A binder for the DUF1893 domain-containing protein from Oscillospiraceae faces a problem of mixed chemistry. At the site considered here, nonpolar side chains lie among loops rich in charged and polar groups. Covering the nonpolar surface is generally favorable, but any polar group that loses its water in the process needs a new partner.

Target sequence: MNTILQTLKQEMIDRGYKCVAGKGEGVLFSSHKNGIAPLLDLYEAKLGGEGGLCICDRVFGKAAVFVAYLCGARDCYAFVASRPALDLAAELGMRLDCETEVPFIENRDKTGQCPIENSVMDCHTPEEALAAIRRRLAALRG

Starting minibinder, 69 residues: MKKLTKEQKQLKAQFLIALYILTAEEARNLIKKMKKDYKASGVLTPKDEKQGKFDKGYIKMLEEVEKSQ

The predicted pose of the binder on its target:
């Protein structure tokens, strides 16, 4: 894990953020929102311009990898990452590190996999996945 | 500084996933249910509670994970 990611991870722990992103000059983004929302906000903020963007989050599923890639991040850390997320990151040339690997982002009481994860399991590109995520979130509001 | 065991890391991961998917209220209710189910199943015996193996250590670990959110 690189020095920037180590700094962002420590900031996430120390300040209680659920997601932190930054570059060599330090933290550029932080959020307390749940789920995929921090990464969607980060994408809309367009902070990942000329590369070097790093992202730390609590949980990385396949959807998080797709959105992080669109944000311009190529080095990411999460406390929990799913096997599909790790495989997709490797395919996209993204370095994803984690404390704990799990098979899927799913609730242990067997209510099933996260709905956002379900919406992207068959996606092949980040753009396709972003569209699927947005459709799923709109449906969950309705 | 003490490192988490493999079992503690797995419990932490399950807790983080629940908090990621659920609202804070739903997650707190799940934690209460998990504790109740452990006691009902006999996994957490009165001896274990007295020694603090599951009751104190488990609750402290869950509280630390929750605070780190």
């Amino acid at each position: 894990m690189n020095t920037i990611l180590q700094t962002l991870k420590q900031e996430m722990i120390d300040r209680g953020y659920k997601c932190v992103a930054g570059k060599g000059e330090g933290v550029l983004f932080s959020s307390h929102k749940n789920g995929i929302a921090p990464l969607l906000d980060l994408y809309e903020a367009k902070l990942g311009g000329e590369g070097g963007l790093c992202i730390c989050d609590r949980v990385f599923g396949k959807a998080a990898v797709f959105v992080a890639y669109l944000c311009g991040a190529r080095d990411c850390y999460a406390f929990v990452a799913s096997r599909p997320a790790l495989d997709l990151a490797a395919e996209l040339g993204m370095r994803l590190d984690c404390e704990t690997e799990v098979p899927f982002i799913e609730n242990r009481d067997k209510t099933g996999q996260c709905p956002i994860e379900n919406s992207v399991m068959d996606c092949h590109t980040p753009e396709e996945a972003l569209a699927a995520i947005r459709r799923r979130l709109a449906a969950l509001r309705g | 500084m003490k490192k988490l065991t493999k079992e503690q890391k797995q419990l932490k991961a399950q807790f983080l996933i629940a908090l990621y998917i659920l609202t804070a209220e739903e997650a707190r209710n799940l934690i209460k249910k998990m504790k109740k189910d452990y006691k009902a199943s006999g996994v957490l015996t009165p001896k274990d509670e007295k020694q603090g193996k599951f009751d104190k250590g488990y609750i402290k670990m869950l509280e630390e994970v929750e605070k780190s959110q």

All structures came from modelling, and the effects on binding were predicted from those interfaces rather than measured.

In the starting model, the binder lay against the target along helix 1. Its A13, L16 and I17 gathered around target V80, with L16 also meeting target F79. Binder K9 and K12 lay against target E99, binder Y20 covered target G35 and V59, and binder Q14 and I21 reached the target loop carrying E106 and R108. Each round made one or more swaps in the best design so far, called the baseline, and was judged against it.

## Round 1: I21H

The swap I21H was predicted to be advantageous. At the end of helix 1, the isoleucine had rested on target I105, E106 and C114. Histidine kept the C114 contact, lay against target N107 and R108, and hydrogen-bonded to the backbone of E106. An imidazole ring can both cover surface and satisfy a backbone polar group, which probably suited this loop. Elsewhere, the backbones of binder Y20 and L22 gained hydrogen bonds to target G35 and N34, and binder E26 formed a salt bridge with R108. H21 was carried forward.

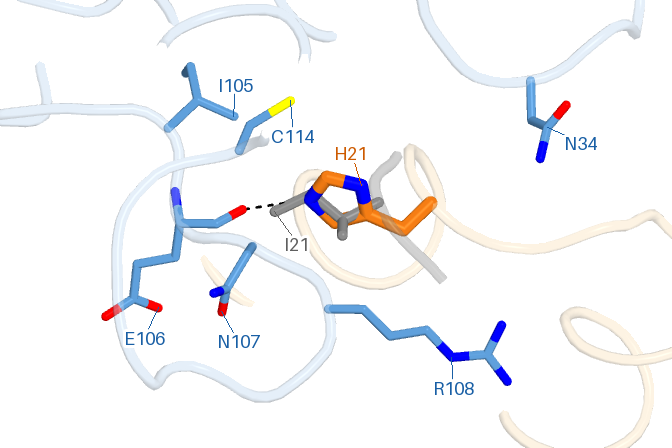
I21H beside target E106, N107, R108 and C114, with the old side chain gray, the new one orange and target residues blue. Dashes in these pictures mark polar contacts in a single prediction; the text follows the consensus of the predictions, so the two can differ.

## Round 2: A13N

A13N was predicted to be severely damaging and was discarded. The alanine's methyl group on helix 1 had sat against target strand residues V80 and T100. With asparagine, the binder could not be placed reliably, so any explanation is an inference: a larger, polar side chain may not have fitted where helix and strands came so close.

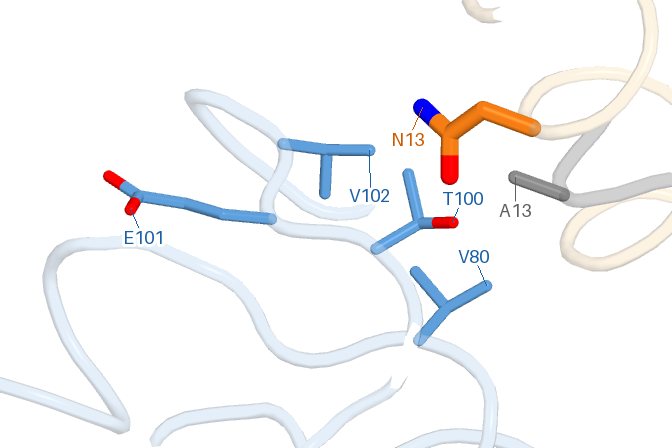
A13N with target V80, T100, E101 and V102.

## Round 3: M61L

The prediction for M61L was that it would be tolerated, with no clear change. Neither methionine nor leucine at this helix 4 position made a lasting contact with the target, consistent with a neutral exchange of nonpolar side chains. The baseline kept M61.

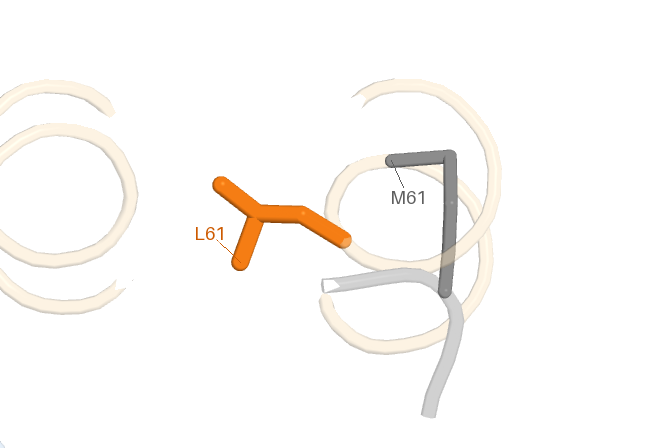
M61L, with no target residue near enough to be drawn.

## Round 4: H21F, K56E, I59E

Together, H21F, K56E and I59E were predicted to be very damaging, and none was kept. The variant had no dependable bound arrangement. Phenylalanine cannot make the hydrogen bond that H21 had offered the backbone of target E106. K56 and I59 on helix 4 had lacked steady target contacts, but two new glutamates changed the binder's charge and could have disturbed its fold. The blame could not be divided among the swaps.

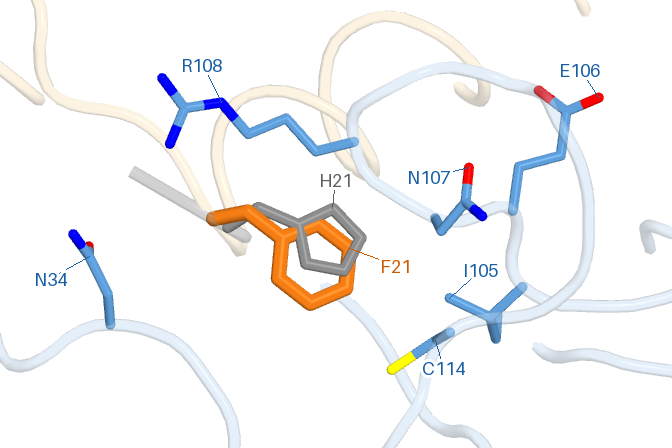
H21F near target E106, N107, R108 and C114.

## Round 5: T23D

T23D was predicted to be strongly advantageous. In the loop after helix 1, threonine had only grazed target N34. Aspartate lay against target R108 and formed a salt bridge, a pairing of carboxylate and guanidinium that plausibly drove the gain.

The binder also shifted. Its E26 paired with target K110, its M61 reached target R58, and its L22 rested on N34 in place of the earlier backbone hydrogen bond. Binder I17 left target V80 and V102. One swap had thus rearranged contacts across the site, and this variant became the baseline.

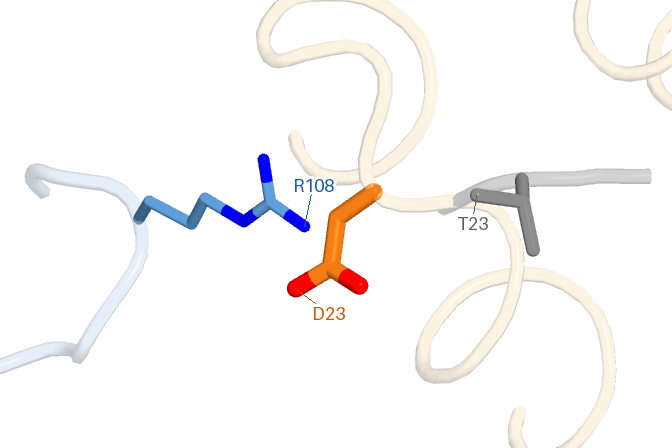
T23D and target R108, with the old binder laid onto the new pose.

## Round 6: K9Y, D23Q, V65Y

The combination of K9Y, D23Q and V65Y was predicted to be highly damaging and was dropped. Binder Q23 still touched target R108 and hydrogen-bonded to its backbone, but a neutral amide could not preserve the salt bridge. Binder Y9 lay against target E99 as lysine had, while Y65 on helix 4 lost valine's faint contact with target N34. The missing charge pair was a reasonable suspect, though either tyrosine could also have contributed.

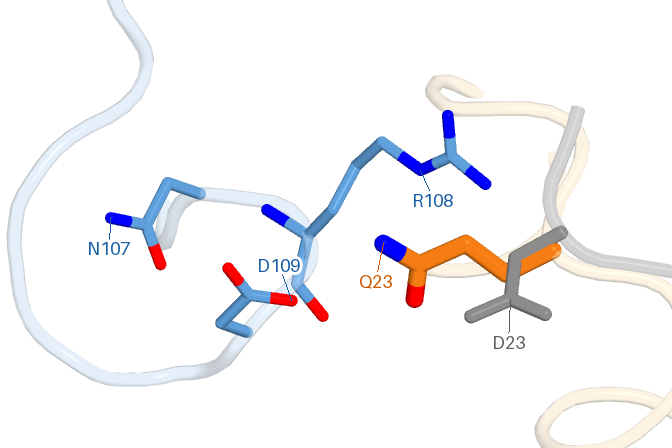
D23Q alongside target N107, R108 and D109.

## Round 7: V65S

V65S, too, was predicted to be very damaging. Where valine had just brushed target N34, serine touched target G16 and hydrogen-bonded to target R58, and binder S68 reached target H32. These added contacts did not explain the loss, a reminder that more contacts need not mean a better design. V65 stayed.

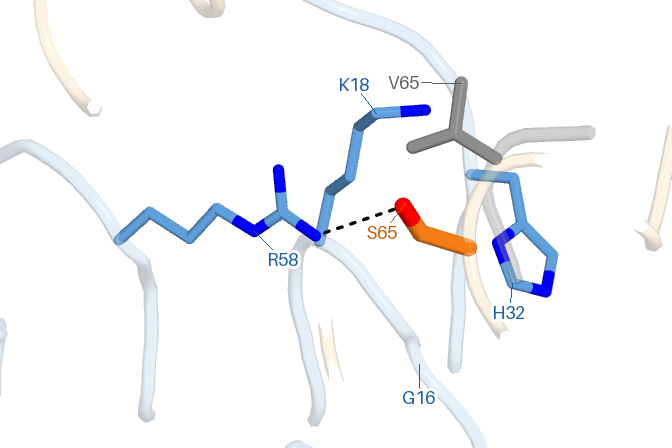
V65S with target G16, K18, H32 and R58, the old binder superimposed on the new pose.

## Round 8: N29R, G57E, M61L

Made together, N29R, G57E and M61L were predicted to be advantageous. On helix 4, L61 kept methionine's contact with target R58 and added target G16 and K18. Lysine and arginine have hydrocarbon stems on which a leucine can rest. Binder E57 lightly touched target I13 and R58, where glycine had made no steady contact, while R29 on helix 2 came near target K110, normally an unfavorable meeting of like charges. Binder K12, I17 and K56 picked up contacts with target F79, V59 and D14, respectively.

Better seating of helix 4 may have helped, but no single swap could be credited, and M61L alone had been neutral in an earlier baseline. All three were carried forward.

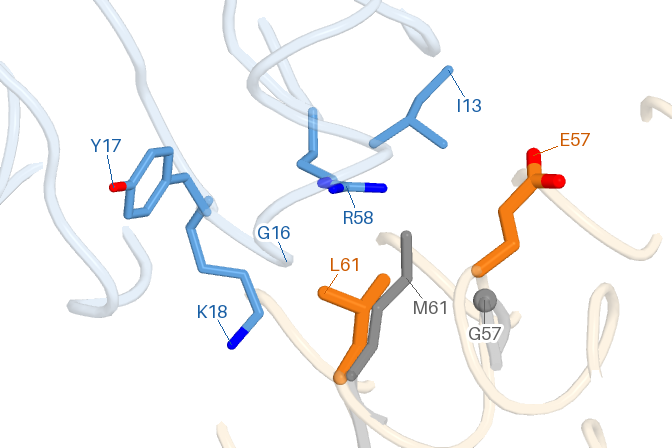
M61L and G57E near target I13, G16, K18 and R58.

## Round 9: L19F

L19F was predicted to be severely damaging, so leucine remained. This helix 1 residue had made only glancing contact with target N34, whereas phenylalanine lay against target K18 and bonded to it through its own backbone. Binder I17 moved from target V59 back to V80 and V102, and binder L22 and D23 lost their close packing on target N34 and R108. The bulky ring may have gained its contact at the expense of the neighboring binder loop.

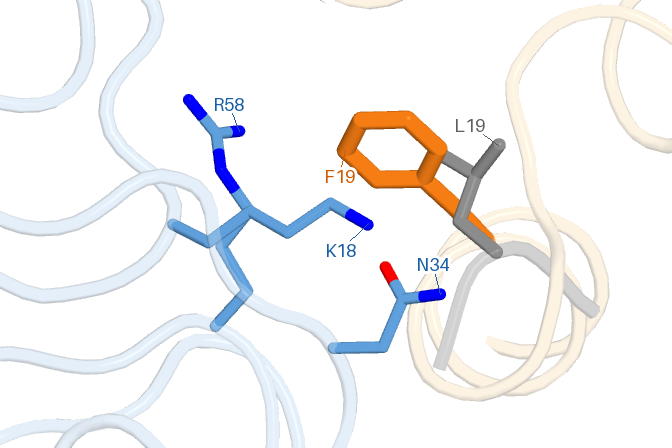
L19F among target K18, N34 and R58.

## Round 10: K9Y

On its own, K9Y was predicted to be highly damaging and was not kept. Both side chains lay against target E99 from helix 1, so the contacts alone did not account for the result. Lysine's positive charge may have complemented the glutamate even without a salt bridge. The outcome also cautioned against blaming round 6 wholly on D23Q.

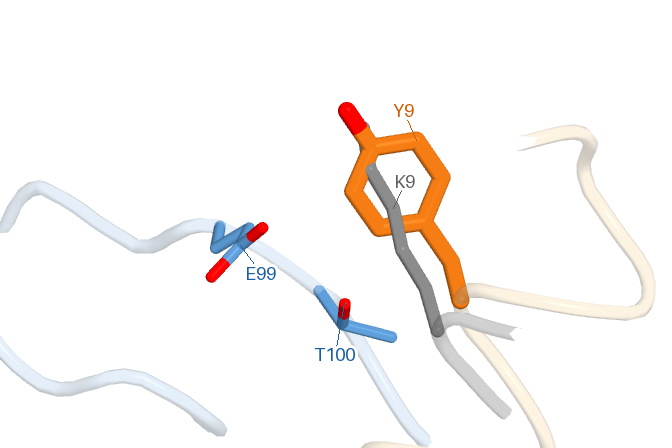
K9Y next to target E99 and T100.

## Round 11: A13M, D23E, E64H

The variant carrying A13M, D23E and E64H was set aside, its swaps predicted to be very damaging. No trustworthy pose emerged. In the baseline, binder A13 had met target V80 and T100, D23 had paired with target R108, and E64 on helix 4 had touched target H32. Crowding by methionine would agree with round 2, but the longer acid at position 23 and the histidine at 64 could not be excluded.

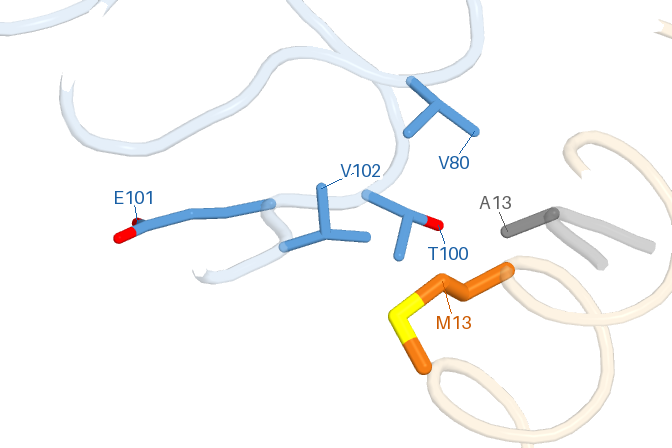
A13M with target V80, T100, E101 and V102.

## Round 12: R29Q

R29Q was predicted to be strongly damaging. Glutamine made no steady target contact and removed the like charge near target K110, which by simple electrostatics should have helped. However, the binder shifted, with I17 leaving target V59 for V80 and V102, and L22 and D23 no longer nestling against target N34 and R108. Arginine may have favored the baseline pose indirectly, though its own contacts did not show how. It was retained.

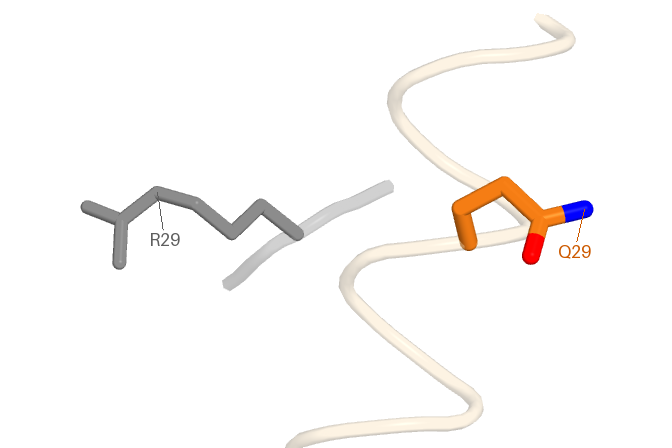
R29Q, with the old binder laid onto the new pose and no target residue close enough to draw.

## Round 13: L22E

L22E was predicted to be tolerated, leaving the design about level with the baseline. Glutamate in this binder loop rested on target N34 as leucine had, and added a hydrogen bond to it. The cost of partly stripping water from a carboxylate may have cancelled the benefit of that bond. The baseline kept L22.

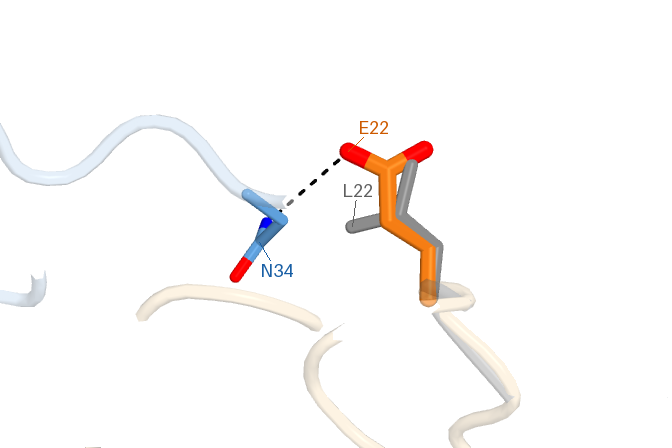
L22E beside target N34.

## Round 14: A13F

For A13F, the predicted effect was severely damaging, and alanine stayed. With an aromatic ring replacing the methyl group that faced target V80 and T100, modelling found no reliable placement. Polar asparagine and nonpolar phenylalanine had now each fared badly alone, which pointed to size as the likely constraint.

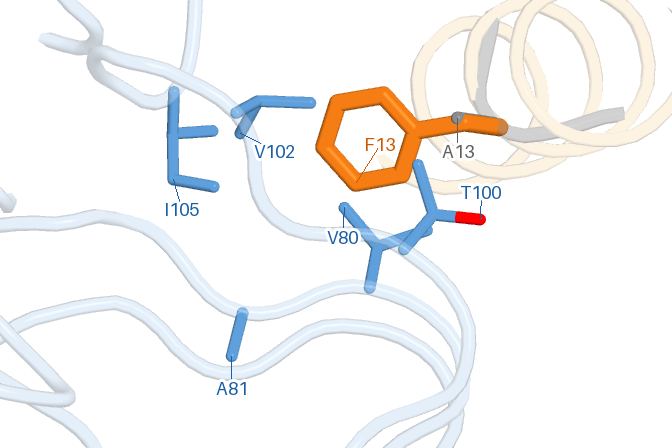
A13F near target V80, T100 and V102, with the variant laid onto the earlier design's pose.

## Round 15: Q14H

Q14H was predicted to be very damaging and was rejected. In the baseline this helix 1 glutamine only skimmed target K110, and histidine only skimmed target E106. Such light contacts explained little. The cost may have arisen elsewhere, since binder K12, L22 and D23 lost their packing against target F79, N34 and R108, although binder I17 regained target V80 and V102.

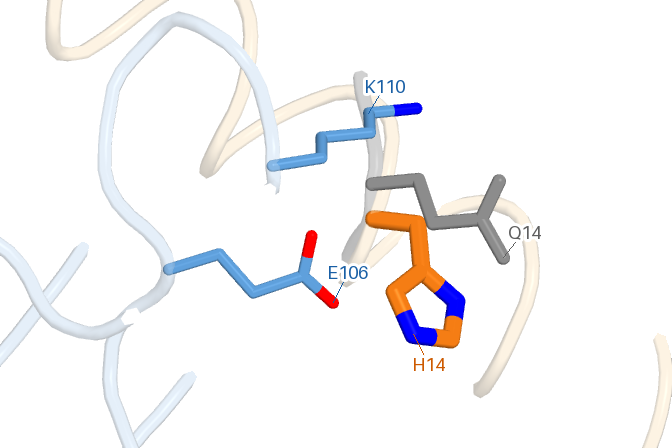
Q14H with target E106 and K110.

## Round 16: Y20S

The swap Y20S was predicted to be highly damaging. Tyrosine on helix 1 had covered target G35 and V59 while its backbone hydrogen-bonded to that of G35. Glycine has no side chain, so a broad ring can lie close against it. Serine made only faint contact with target N34 and G35, the pose shifted, and binder D23 lost its salt bridge to target R108. The ring probably both buried surface and helped to position the binder. Y20 was kept.

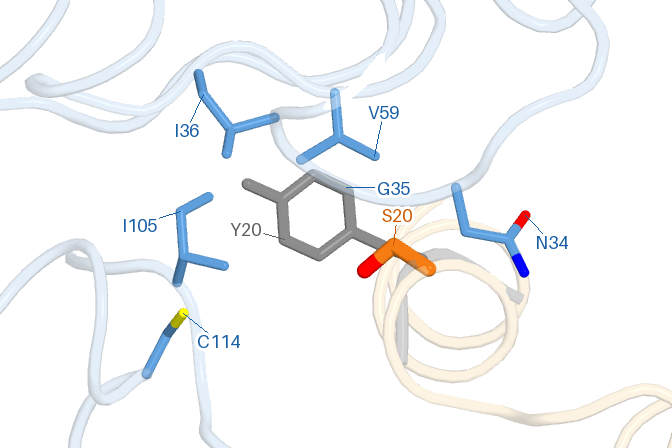
Y20S near target N34, G35, I36 and V59.

## Round 17: H21M, M34F, L61E

As a set, H21M, M34F and L61E were predicted to be strongly damaging, and the baseline stood. Binder M21 lay against target E106, N107 and C114 but lacked histidine's hydrogen bond. Binder E61 replaced leucine's packing with salt bridges to target K18 and R58, while position 34 on helix 2 had no steady target contact before or after. Binder K12 also lost its packing on target F79 and E99. The new salt bridges did not rescue the design, though which swap cost most was unresolved.

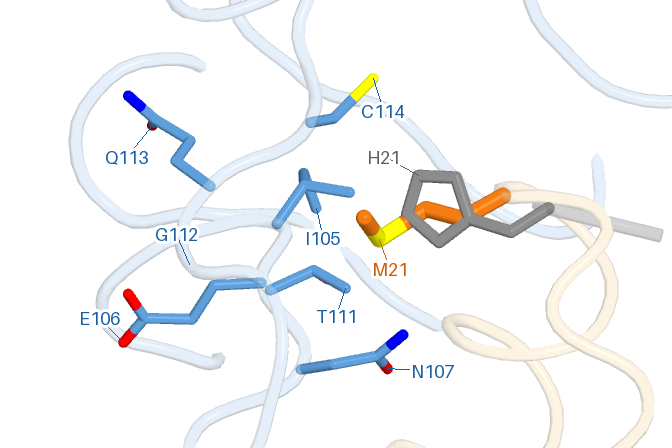
H21M beside target I105, E106, N107 and C114.

## Round 18: K9H, E26N, K56H

K9H, E26N and K56H were jointly predicted to be damaging, though less so than the preceding set, and were not adopted. Binder N26 scarcely reached target K110, with which glutamate had formed a salt bridge. Binder H56 traded lysine's salt bridge with target D14 for a hydrogen bond to its backbone. Binder H9 touched target E99 and T100, and binder Q10 gained a hydrogen bond to the backbone of target E101. These additions apparently did not make up for the lost charge pairs and the lost contact between binder K12 and target F79.

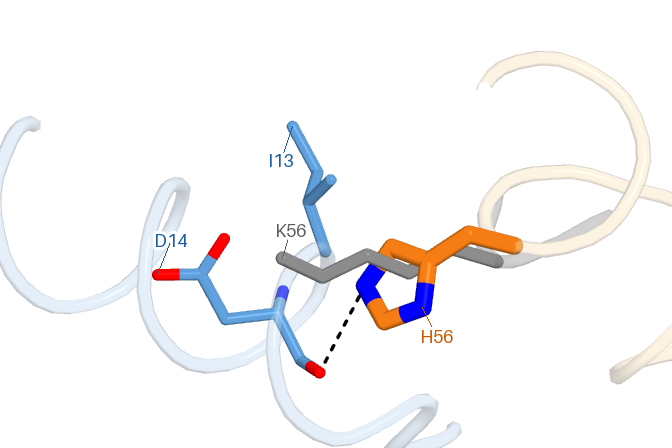
K56H with target I13 and D14.

## The best design and what the target favors

The best design was the baseline from round 8, carrying I21H, T23D, N29R, G57E and M61L. Together these swaps were predicted to be strongly advantageous over the start, and the interface was modelled with confidence.

Final sequence: MKKLTKEQKQLKAQFLIALYHLDAEEARRLIKKMKKDYKASGVLTPKDEKQGKFDKEYIKLLEEVEKSQ

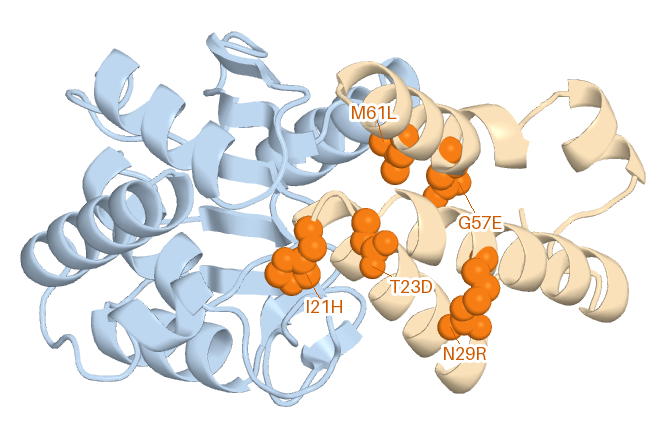
The whole final complex, with the target pale blue, the binder pale orange and side chains that differ from the start as orange spheres.

The predictions favored a binder anchored by helix 1, with a small alanine at 13 against target V80 and T100, an aromatic ring at 20 over target G35 and V59, and a histidine at 21 that could hydrogen-bond to the backbone of target E106. Nonpolar L16 and I17 completed this face of the binder, though neither was varied.

Around that center, the predictions favored complementary charges, most clearly binder D23 with target R108. Binder K9 and K12 faced target E99, and binder E26 and K56 paired with target K110 and D14, although K12 was never swapped and E26 and K56 only in combination. Binder L61 extended the packing to helix 4, and position 22 accepted leucine or glutamate.

The changes to avoid, by these predictions, were enlarging position 13, removing the ring at 20, putting tyrosine at 9 or phenylalanine at 19, and probably giving up the salt bridges. Binder Q14, R29 and V65 were also best left alone, even though their modelled contacts looked slight or unfavorable.